# Mutating a minibinder against a MerR family regulator

The target is a DNA-binding transcriptional regulator of the MerR family.

Target sequence: MRIGDLAAKAGVSVRSLRYYEEQGLLAATRTASGQRTYDAEAVDRVRLVQQLYAAGLASRTIAQLMPCVDAGVATAESAALLVHERDRITAQIAELEAARDRLDEVIHISEHPTPEHCPALRTDIARQHDTERRHDTARHDDIARSAA

Starting minibinder, 76 residues: SRRRERAKAKARAALERFERTGNAGALMFAYEQAADEVDDEEDWDELMRLADQFMDERDEESLEKLKRKAREFLRR

Modelled complex:
């Protein structure tokens, strides 16, 4: 099939397919007239490349994985690349979960204040609701002094 | 033009999402859509390379290069 047919079937732009070729992720065969042509397996390859980009893999890493995909076998090197990227994502999830848990703690405090731990918090929350209409001006003085 | 303004709006939204999430792959896809609506292949190619470089290196220098080029793209 031609590059335009591949783009349509894979749901990508022709510009993306040219970039994938530059990065070594996609290969074309030339016709006698010099036009690019692709086989039916190219559609699945393009879709895989997009999935790997969406997972945050760089083109260089994807290129290292392609021989294993083509051969239908995983190597220790290709598995280590995928594990490294999975571990990076896992760390990002843990950071987001910690942020969510911290926010849940603040929500719980605001719904169940105790006199021992938050007598000022109860008063401060009430005062914050009253003063947020007028509080923005105090910040300008601090910024101006820092810039000077 | 309306096409250029639509492309800029998509690119701006993608940059803001990227800054929030750190996912440069989504940024590459959104800029691809924007580049198809404008006739500036050189800027698109540079953005793609810088996003790809950031995904590979994940350091502050590569991030700043990507952000700078994206902002230049939005100004044109």
């Amino acid at each position: 099939m031609r590059i335009g047919d591949l783009a349509a079937k894979a749901g990508v732009s022709v510009r993306s397919l040219r970039y994938y070729e530059e990065q070594g992720l996609l290969a074309a065969t030339r016709t006698a007239s010099g036009q690019r042509t692709y086989d039916a397996e190219a559609v699945d390859r393009v879709r895989l490349v997009q999935q790997l980009y969406a997972a945050g893999l760089a083109s260089r890493t994807i290129a290292q994985l392609m021989p294993c995909v083509d051969a239908g076998v995983a190597t220790a090197e290709s598995a280590a690349l995928l594990v490294h990227e999975r571990d990076r994502i896992t760390a990002q999830i843990a950071e987001l979960e910690a942020a969510r848990d911290r926010l849940d703690e603040v929500i719980h405090i605001s719904e169940h204040p105790t006199p021992e731990h938050c007598p000022a918090l109860r008063t401060d929350i009430a005062r914050q609701h009253d003063t947020e209409r007028r509080h923005d001006t105090a910040r300008h003085d601090d910024i101006a002094r820092s810039a000077a | 033009s309306r096409r250029r303004e639509r492309a800029k709006a998509k690119a701006r939204a993608a940059l803001e999402r990227f800054e929030r999430t750190g996912n440069a792959g989504a940024l590459m896809f959104a800029y691809e859509q924007a580049a198809d609506e404008v006739d500036d292949e050189e800027d698109w190619d540079e953005l793609m390379r810088l996003a790809d470089q950031f995904m590979d290196e994940r350091d502050e220098e590569s991030l700043e290069k990507l952000k700078r080029k994206a902002r230049e793209f939005l100004r044109r």

All structures and binding outcomes here are computer predictions, not measurements.

## 1. Asp52 and Arg58

The binder's aspartate 52 goes to asparagine and arginine 58 to tyrosine. Asp52 hydrogen-bonds to target Tyr19 and Ser59, and Arg58 to the backbone of target Gly56. Is binding diminished in this variant?

Yes, predicted binding falls below that of the starting design, with no reliable placement on the target. Both mutations remove a charge and alter a hydrogen-bonding group, so either could be responsible.

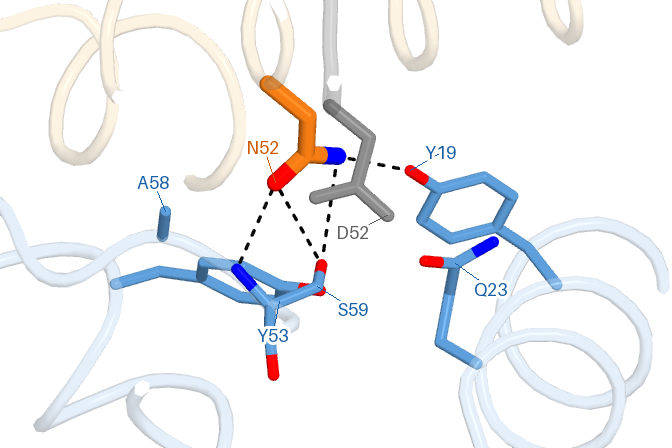
Binder aspartate 52 (gray) to asparagine (orange), with target residues, including Tyr19 and Ser59, in blue. Dashes in these pictures mark polar contacts in a single prediction; the text follows the consensus of the predictions, so the two can differ.

## 2. Trp44 and Asp52

In the binder's third helix, Trp44 rests against target Arg15, while Asp52 links target Tyr19 and Ser59. Would you expect tryptophan 44 to glutamine, plus aspartate 52 to isoleucine, to destabilise the complex?

Yes, it is likely destabilised, and severely. No clear binding mode emerges. Isoleucine cannot make aspartate's side-chain hydrogen bonds and glutamine lacks tryptophan's broad face, so both may hurt.

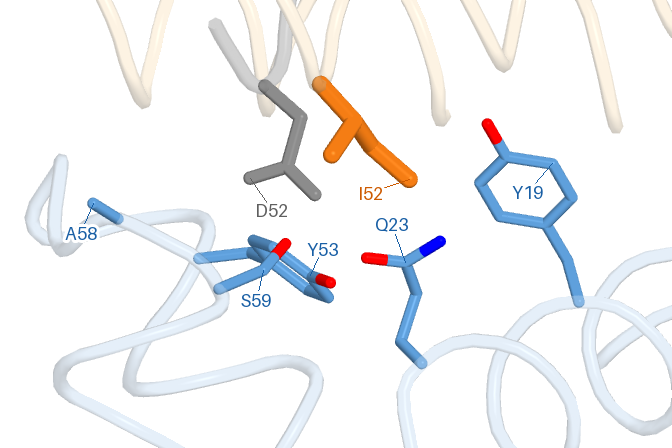
Binder aspartate 52 to isoleucine, with target Tyr19, Gln23 and Ser59.

## 3. Ala35 and Met55

Binder Ala35 has no consistent partner, whereas Met55 lies across target Tyr53, Gly56, Leu57 and Ala58. If the running best acquires alanine 35 to serine and methionine 55 to isoleucine, which way does binding move?

Downward, most likely, and the binder's position becomes uncertain. Isoleucine branches close to the backbone and may fit this patch less easily than flexible methionine, though the serine could also contribute.

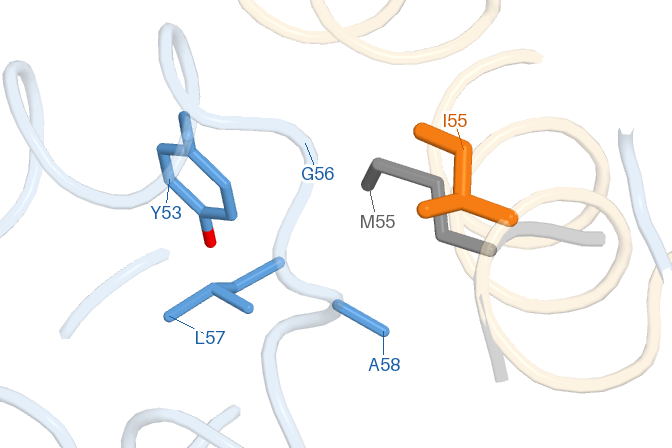
Binder methionine 55 to isoleucine, with target Tyr53, Gly56, Leu57 and Ala58.

## 4. Asp36 and Asp52

The binder's loop residue Asp36 touches target Ser13, and Asp52 bonds to target Tyr19 and Ser59. Is aspartate 36 to glutamate, with aspartate 52 to alanine, neutral for binding?

No, it is predicted to be very detrimental, leaving no convincing complex. Alanine's methyl group cannot accept hydrogen bonds, a plausible cause, although the longer loop side chain is not tested alone.

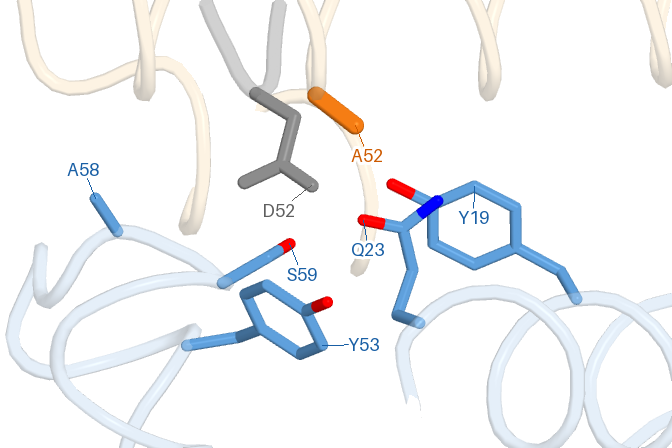
Binder aspartate 52 to alanine, with target Tyr19, Ala58 and Ser59.

## 5. Ala26 and Glu32

In the binder's second helix, alanine 26 goes to glycine and glutamate 32 to glutamine. Ala26 makes no lasting contact, while Glu32 hydrogen-bonds to the target's Ser16 and Ser13 backbone. Is binding diminished?

No, predicted binding is enhanced, and this variant becomes the running best. Gln32 sits against target Ser16 and Tyr20 and hydrogen-bonds to the tyrosine. A neutral amide that both donates and accepts may suit this site better than a charge. Gly26 stays out of contact but could act indirectly.

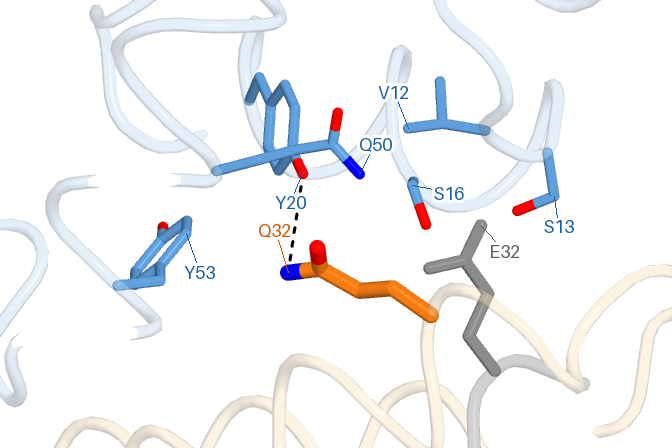
Binder glutamate 32 to glutamine, with target Ser13, Ser16 and Tyr20.

## 6. Met55 and Asp56

Binder Met55 covers target Gly56 through Ala58, and Asp56 touches that alanine and forms a salt bridge with target Arg60. Would you expect methionine 55 to leucine and aspartate 56 to alanine to destabilise the complex?

No, stability likely stays about the same, and neither mutation is kept. Leu55 still meets target Gly56 and Ala58, while Ala56 only grazes its old partners. The salt bridge may be worth little, as is common where water competes for charges.

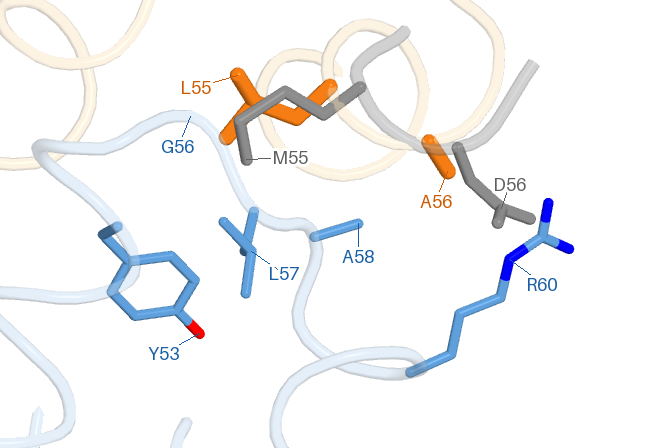
Binder methionine 55 to leucine and aspartate 56 to alanine, with target Gly56, Ala58 and Arg60.

## 7. Met48 and Arg49

Binder Met48 and Arg49 both press on target Tyr19, and Arg49 forms a salt bridge with target Glu22. Suppose the running best acquires methionine 48 to leucine and arginine 49 to tyrosine: where does binding go?

Most likely down. Both replacements merely brush the target tyrosine, and the salt bridge is gone. Long, flexible side chains may reach this ring more easily than branched or rigid ones.

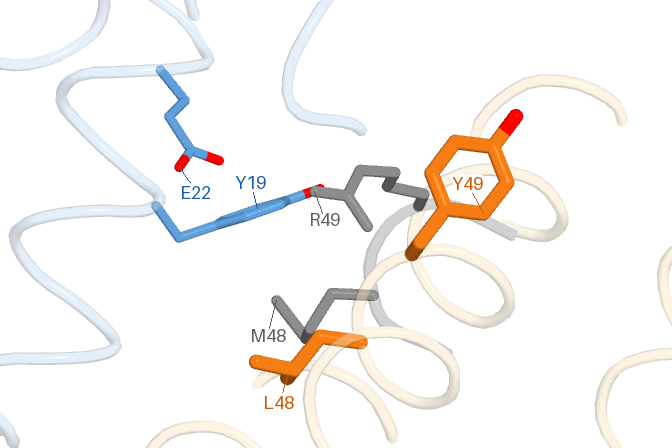
Binder methionine 48 to leucine and arginine 49 to tyrosine, with target Tyr19 and Glu22.

## 8. Gly22 and Asp39

Two binder loop residues make only glancing contact, Gly22 with target Gln92 and Asp39 with target Arg15. Are glycine 22 to asparagine and aspartate 39 to glutamate neutral as far as binding goes?

No, the pair is predicted to be beneficial, and both join the running best. Neither new residue holds the target steadily, but binder Gln32 gains a backbone-to-backbone hydrogen bond with target Ser13. The loops may be adjusting how the binder seats itself.

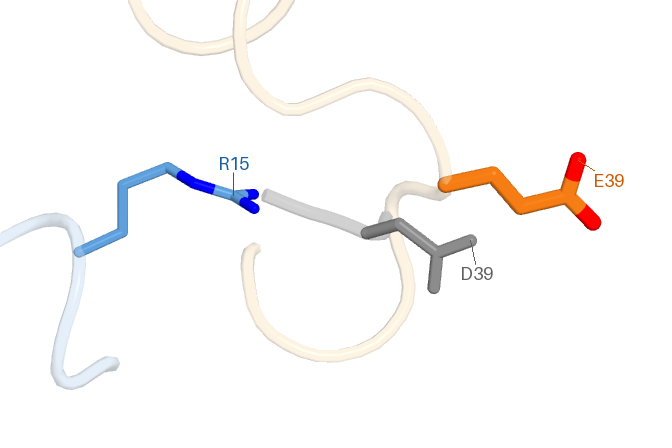
Binder aspartate 39 to glutamate, with target Arg15.

## 9. Asn22 and Gln53

This variant returns binder asparagine 22 to glycine and takes glutamine 53 to glutamate. Neither residue has a regular partner on the target. Is binding diminished?

Yes, sharply, in the prediction. The replacements also lack partners, yet binder Phe29 loses contact with target Ala54, and binder Arg49 loses its salt bridge to target Glu22. The new glutamate might draw that arginine away, one helical turn along, but direct contacts do not explain so large a drop.

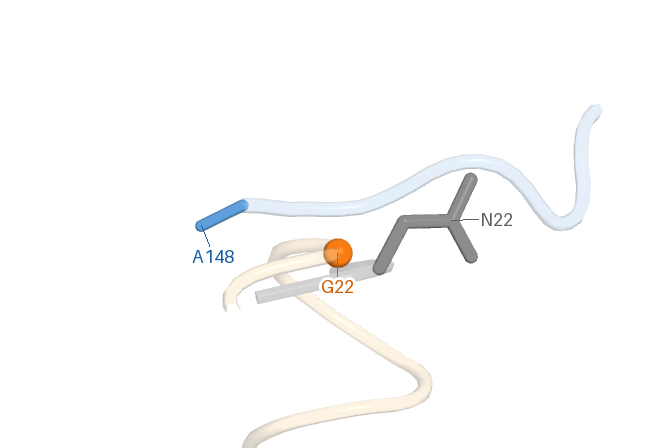
Binder asparagine 22 to glycine, with target Ala148.

## 10. Gly25 and Arg58

Binder Gly25 skims target Tyr53, Ala54 and Gly56. Binder Arg58 bonds to the target's Gly56 backbone, pairs with its Glu85 and leans on its Arg88 despite their like charges. Would you expect glycine 25 to glutamate and arginine 58 to glutamate to destabilise the complex?

Yes, it is likely destabilised. Glu25 reaches target Ala55 and Gly56, but Glu58 disengages, and binder Arg49 again loses its salt bridge. Repulsion from target Glu85 could contribute, as could crowding where the glycine was.

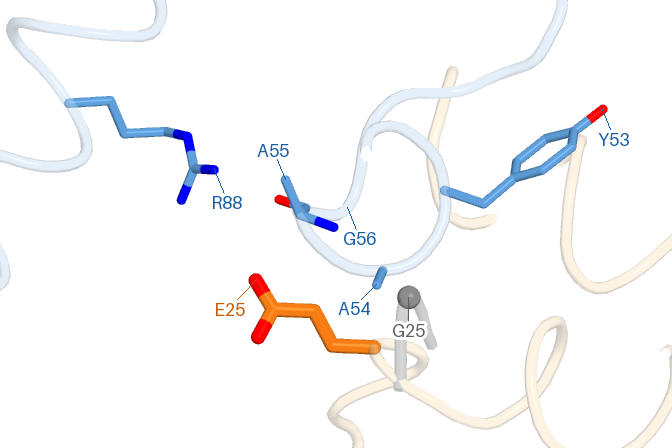
Binder glycine 25 to glutamate, with target Tyr53, Ala54, Ala55 and Gly56.

## 11. Glu41 and Glu60

Binder Glu41 lies against target Arg15, while Glu60, in the fourth helix, has no stable contact. If the running best takes glutamate 41 to proline and glutamate 60 to serine, which way does binding move?

Probably nowhere; it stays roughly flat, and the running best is unchanged. Pro41 still touches target Arg15, although binder Trp44 no longer does. A negative charge at position 41 therefore looks dispensable.

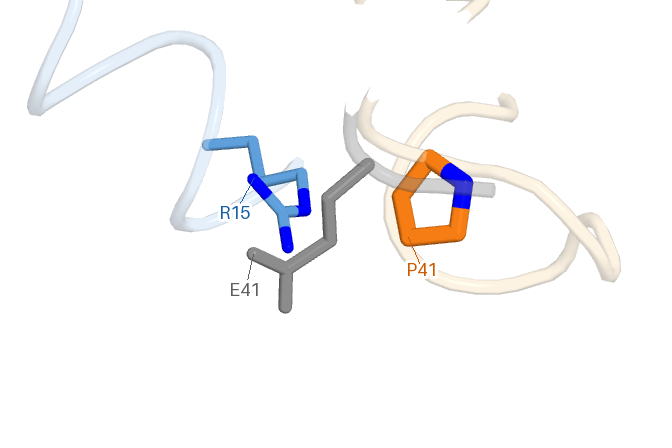
Binder glutamate 41 to proline, with target Arg15.

## 12. Val38, Met55 and Phe73

The binder's valine 38 goes to isoleucine, methionine 55 to leucine and phenylalanine 73 to isoleucine. Val38 grazes target Arg15, Met55 covers target Tyr53 and Gly56 through Ala58, and Phe73 is outside the interface. Is this combination neutral?

No, it improves predicted binding, and all three carry forward. The contacts do not show why. Leu55 keeps methionine's partners except the tyrosine, and neither isoleucine engages the target. Binder Gln33 even loses a hydrogen bond to target Gly11, and Asp52 its packing on target Tyr19.

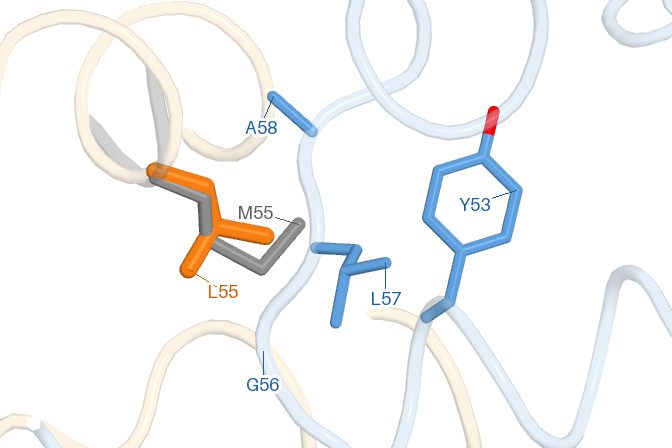
Binder methionine 55 to leucine, with target Tyr53, Gly56, Leu57 and Ala58.

## 13. Trp44 and Asp52

Binder Trp44 now spans target Arg15, Ser16 and Tyr19, and Asp52 still bonds to target Tyr19 and Ser59. Is binding diminished by tryptophan 44 to proline with aspartate 52 to glutamine?

Yes, predicted binding is greatly diminished, with no dependable docked arrangement. Proline removes the large ring and may distort the helix, while glutamine is longer than aspartate and uncharged, which may spoil its hydrogen bonds.

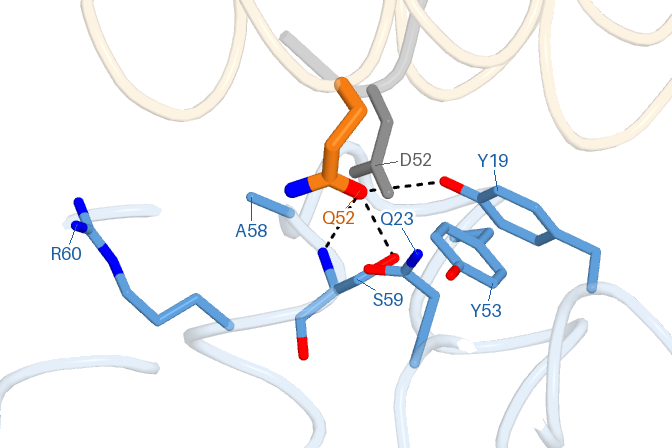
Binder aspartate 52 to glutamine, with target Tyr19, Ser59 and Arg60.

## 14. Gln32 and Asp52

Binder Gln32 hydrogen-bonds to target Ser13, Ser16 and Tyr20, and Asp52 to target Tyr19 and Ser59. Would you expect glutamine 32 to methionine and aspartate 52 to alanine to destabilise the complex?

Yes, it is likely much less stable, and the binder finds no well-defined position. Methionine is close to glutamine in size but lacks its amide, so the variant probably gives up hydrogen bonds on two helices at once.

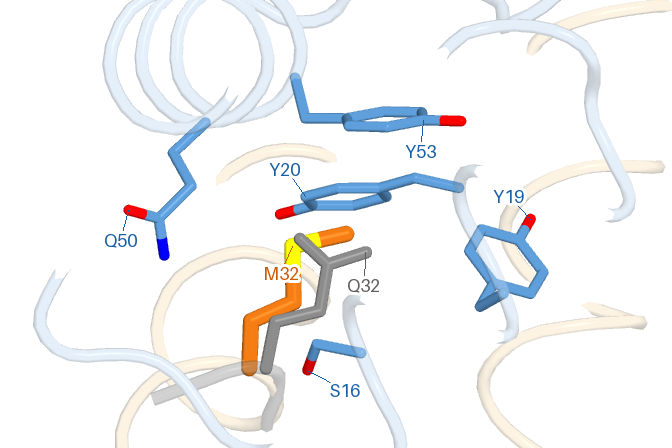
Binder glutamine 32 to methionine, with target Ser16, Tyr20 and Tyr53.

## 15. Gln32 and Asp52 again

Binder Gln32 also nestles against target Ser16, Tyr20 and Tyr53, and Asp52 against target Ser59. Should the running best acquire glutamine 32 to tyrosine and aspartate 52 to leucine, where would binding go?

Steeply downward, most likely. The modelled complex is too uncertain to read contacts from. Tyrosine may be too bulky for its site, and leucine mimics aspartate's shape without its polar oxygens.

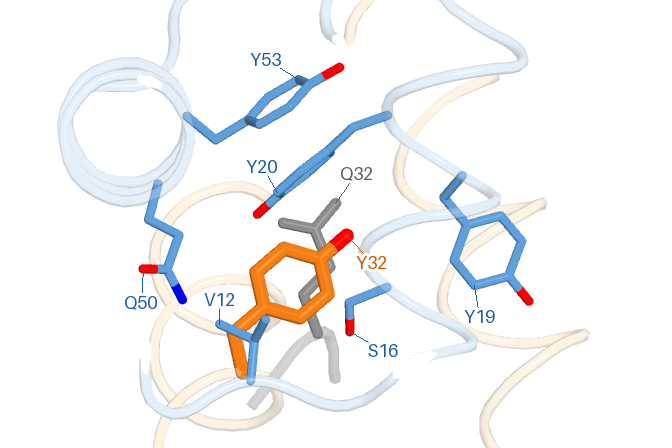
Binder glutamine 32 to tyrosine, with target Ser16, Tyr20 and Tyr53.

## 16. Met28 and Trp44

Binder Met28 rests on target Tyr53, and Trp44 on target Arg15, Ser16 and Tyr19. Is methionine 28 to serine, with tryptophan 44 to tyrosine, a neutral change?

No, it is expected to be highly detrimental. Ser28 scarcely reaches target Tyr53. Tyr44 keeps target Arg15 and hydrogen-bonds to Ser16 but leaves Tyr19, and binder Gln32 loses its backbone-to-backbone bond with target Ser13. The new hydrogen bond apparently cannot repay the lost packing.

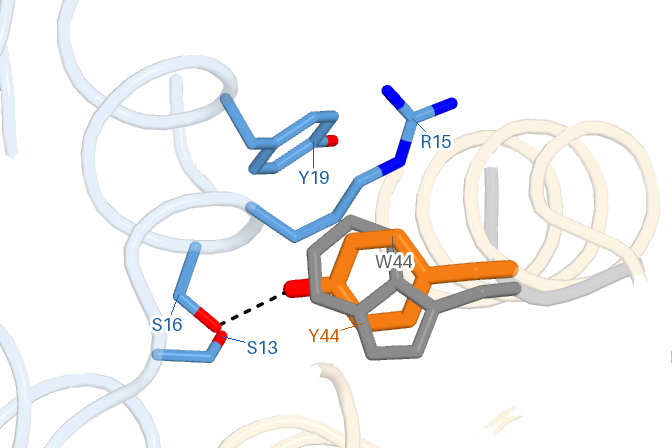
Binder tryptophan 44 to tyrosine, with target Arg15, Ser16 and Tyr19.

## 17. Phe29, Gln32 and Asp36

Here the binder takes phenylalanine 29 to tryptophan, glutamine 32 to glutamate and aspartate 36 to glutamate. Phe29 touches target Gln50 and Ala54, Gln32 target Ser13, Ser16, Tyr20 and Tyr53, and Asp36 target Ser13 and Val14. Is binding diminished?

Yes, the predicted loss is large. Trp29 retains only target Gln50, Glu32 lets go of target Ser13 and Tyr53, and Glu36 makes only faint contact. Binder Ala35 gains a backbone hydrogen bond to target Arg15, but the looser fit around target Ser13 probably outweighs it.

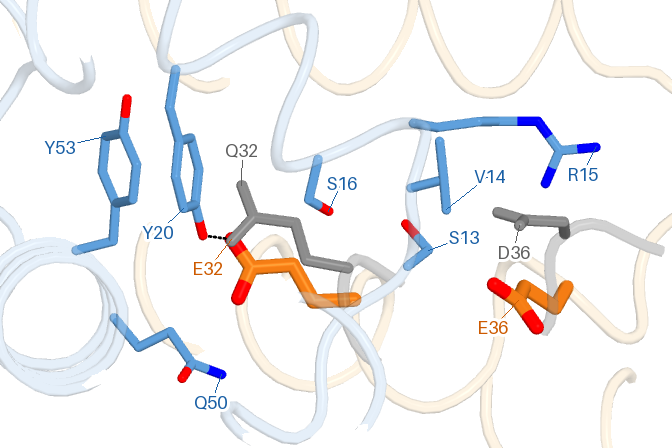
Binder glutamine 32 to glutamate and aspartate 36 to glutamate, with target Ser13 through Ser16 and Tyr20.

## 18. Trp44 and Leu55

Binder Trp44 covers target Arg15, Ser16 and Tyr19, and Leu55 covers target Gly56 through Ala58. Would you expect tryptophan 44 to leucine and leucine 55 to phenylalanine to destabilise the complex?

Yes, likely by a wide margin. Leu44 reaches only target Arg15, while Phe55 finds no extra partners for its bulk. The smaller footprint at position 44 is the visible suspect, though crowding at 55 remains possible.

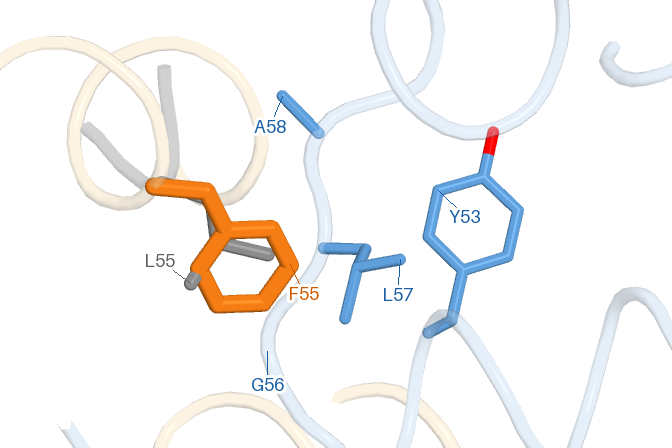
Binder leucine 55 to phenylalanine, with target Gly56, Leu57 and Ala58.

## 19. Phe29 and Asp45

Binder Phe29 sits on target Gln50 and Ala54, and Asp45 just brushes target Arg15. If the running best acquires phenylalanine 29 to leucine and aspartate 45 to asparagine, which way does binding move?

Upward, most likely, and both mutations are kept. Leu29 touches only target Gln50, and Asn45 has no steady partner. Binder Gln33, however, gains a hydrogen bond to target Gln50, and Asp36 shifts toward target Arg15, giving up its bond to Val14. The smaller leucine may let its neighbours settle, though the asparagine could share the credit.

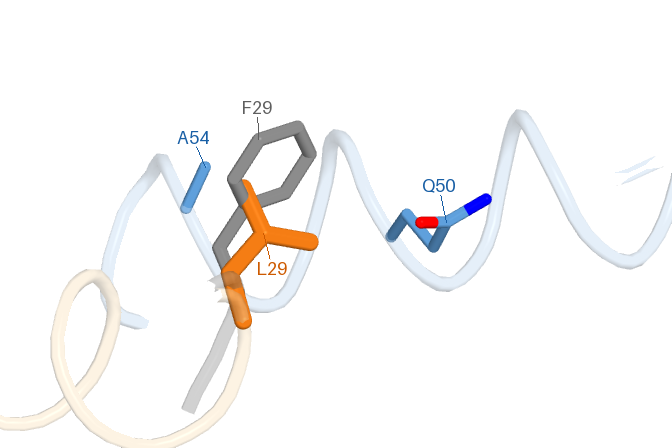
Binder phenylalanine 29 to leucine, with target Gln50 and Ala54.

## What this target wants from a binder

Variant 19 is the overall best, with far better predicted binding than the start. It accumulates Asn22, Gly26, Leu29, Gln32, Ile38, Glu39, Asn45, Leu55 and Ile73.

Final sequence: SRRRERAKAKARAALERFERTNNAGGLMLAYQQAADEIEDEEDWNELMRLADQFLDERDEESLEKLKRKAREILRR

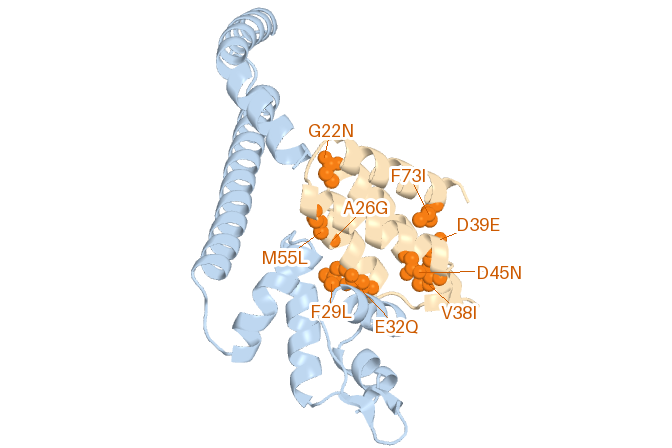
The final complex, with the target pale blue, the binder pale orange and side chains that differ from the start as orange spheres.

Mutations always arrive in groups here, so preferences at single positions are inferences. The predictions favor two polar anchors on the binder. One is glutamine at 32, bonding to target Tyr20 while its backbone meets target Ser13 and Ser16. The other is aspartate at 52, linking target Tyr19 and Ser59. Every variant that replaces this aspartate fares worse, even with asparagine.

Around these anchors, the predictions favor well-sized hydrophobic side chains: tryptophan at 44 across target Arg15, Ser16 and Tyr19, methionine at 28 on target Tyr53, and methionine at 48 on target Tyr19. Leucine suits position 29, beside target Gln50, and leucine or methionine suits 55, over target Gly56 through Ala58. At the edges, they favor aspartate at 36 near target Arg15 and arginine at 58 near target Glu85. The charges at binder positions 41 and 56 appear more negotiable.

The changes to avoid, by these predictions, are replacing binder Asp52, shrinking Trp44 or Met28, putting an acidic or hydrophobic side chain at 32, and reversing the charge at 58. Positions with little direct contact also deserve care, since variants confined to them move predicted binding in both directions.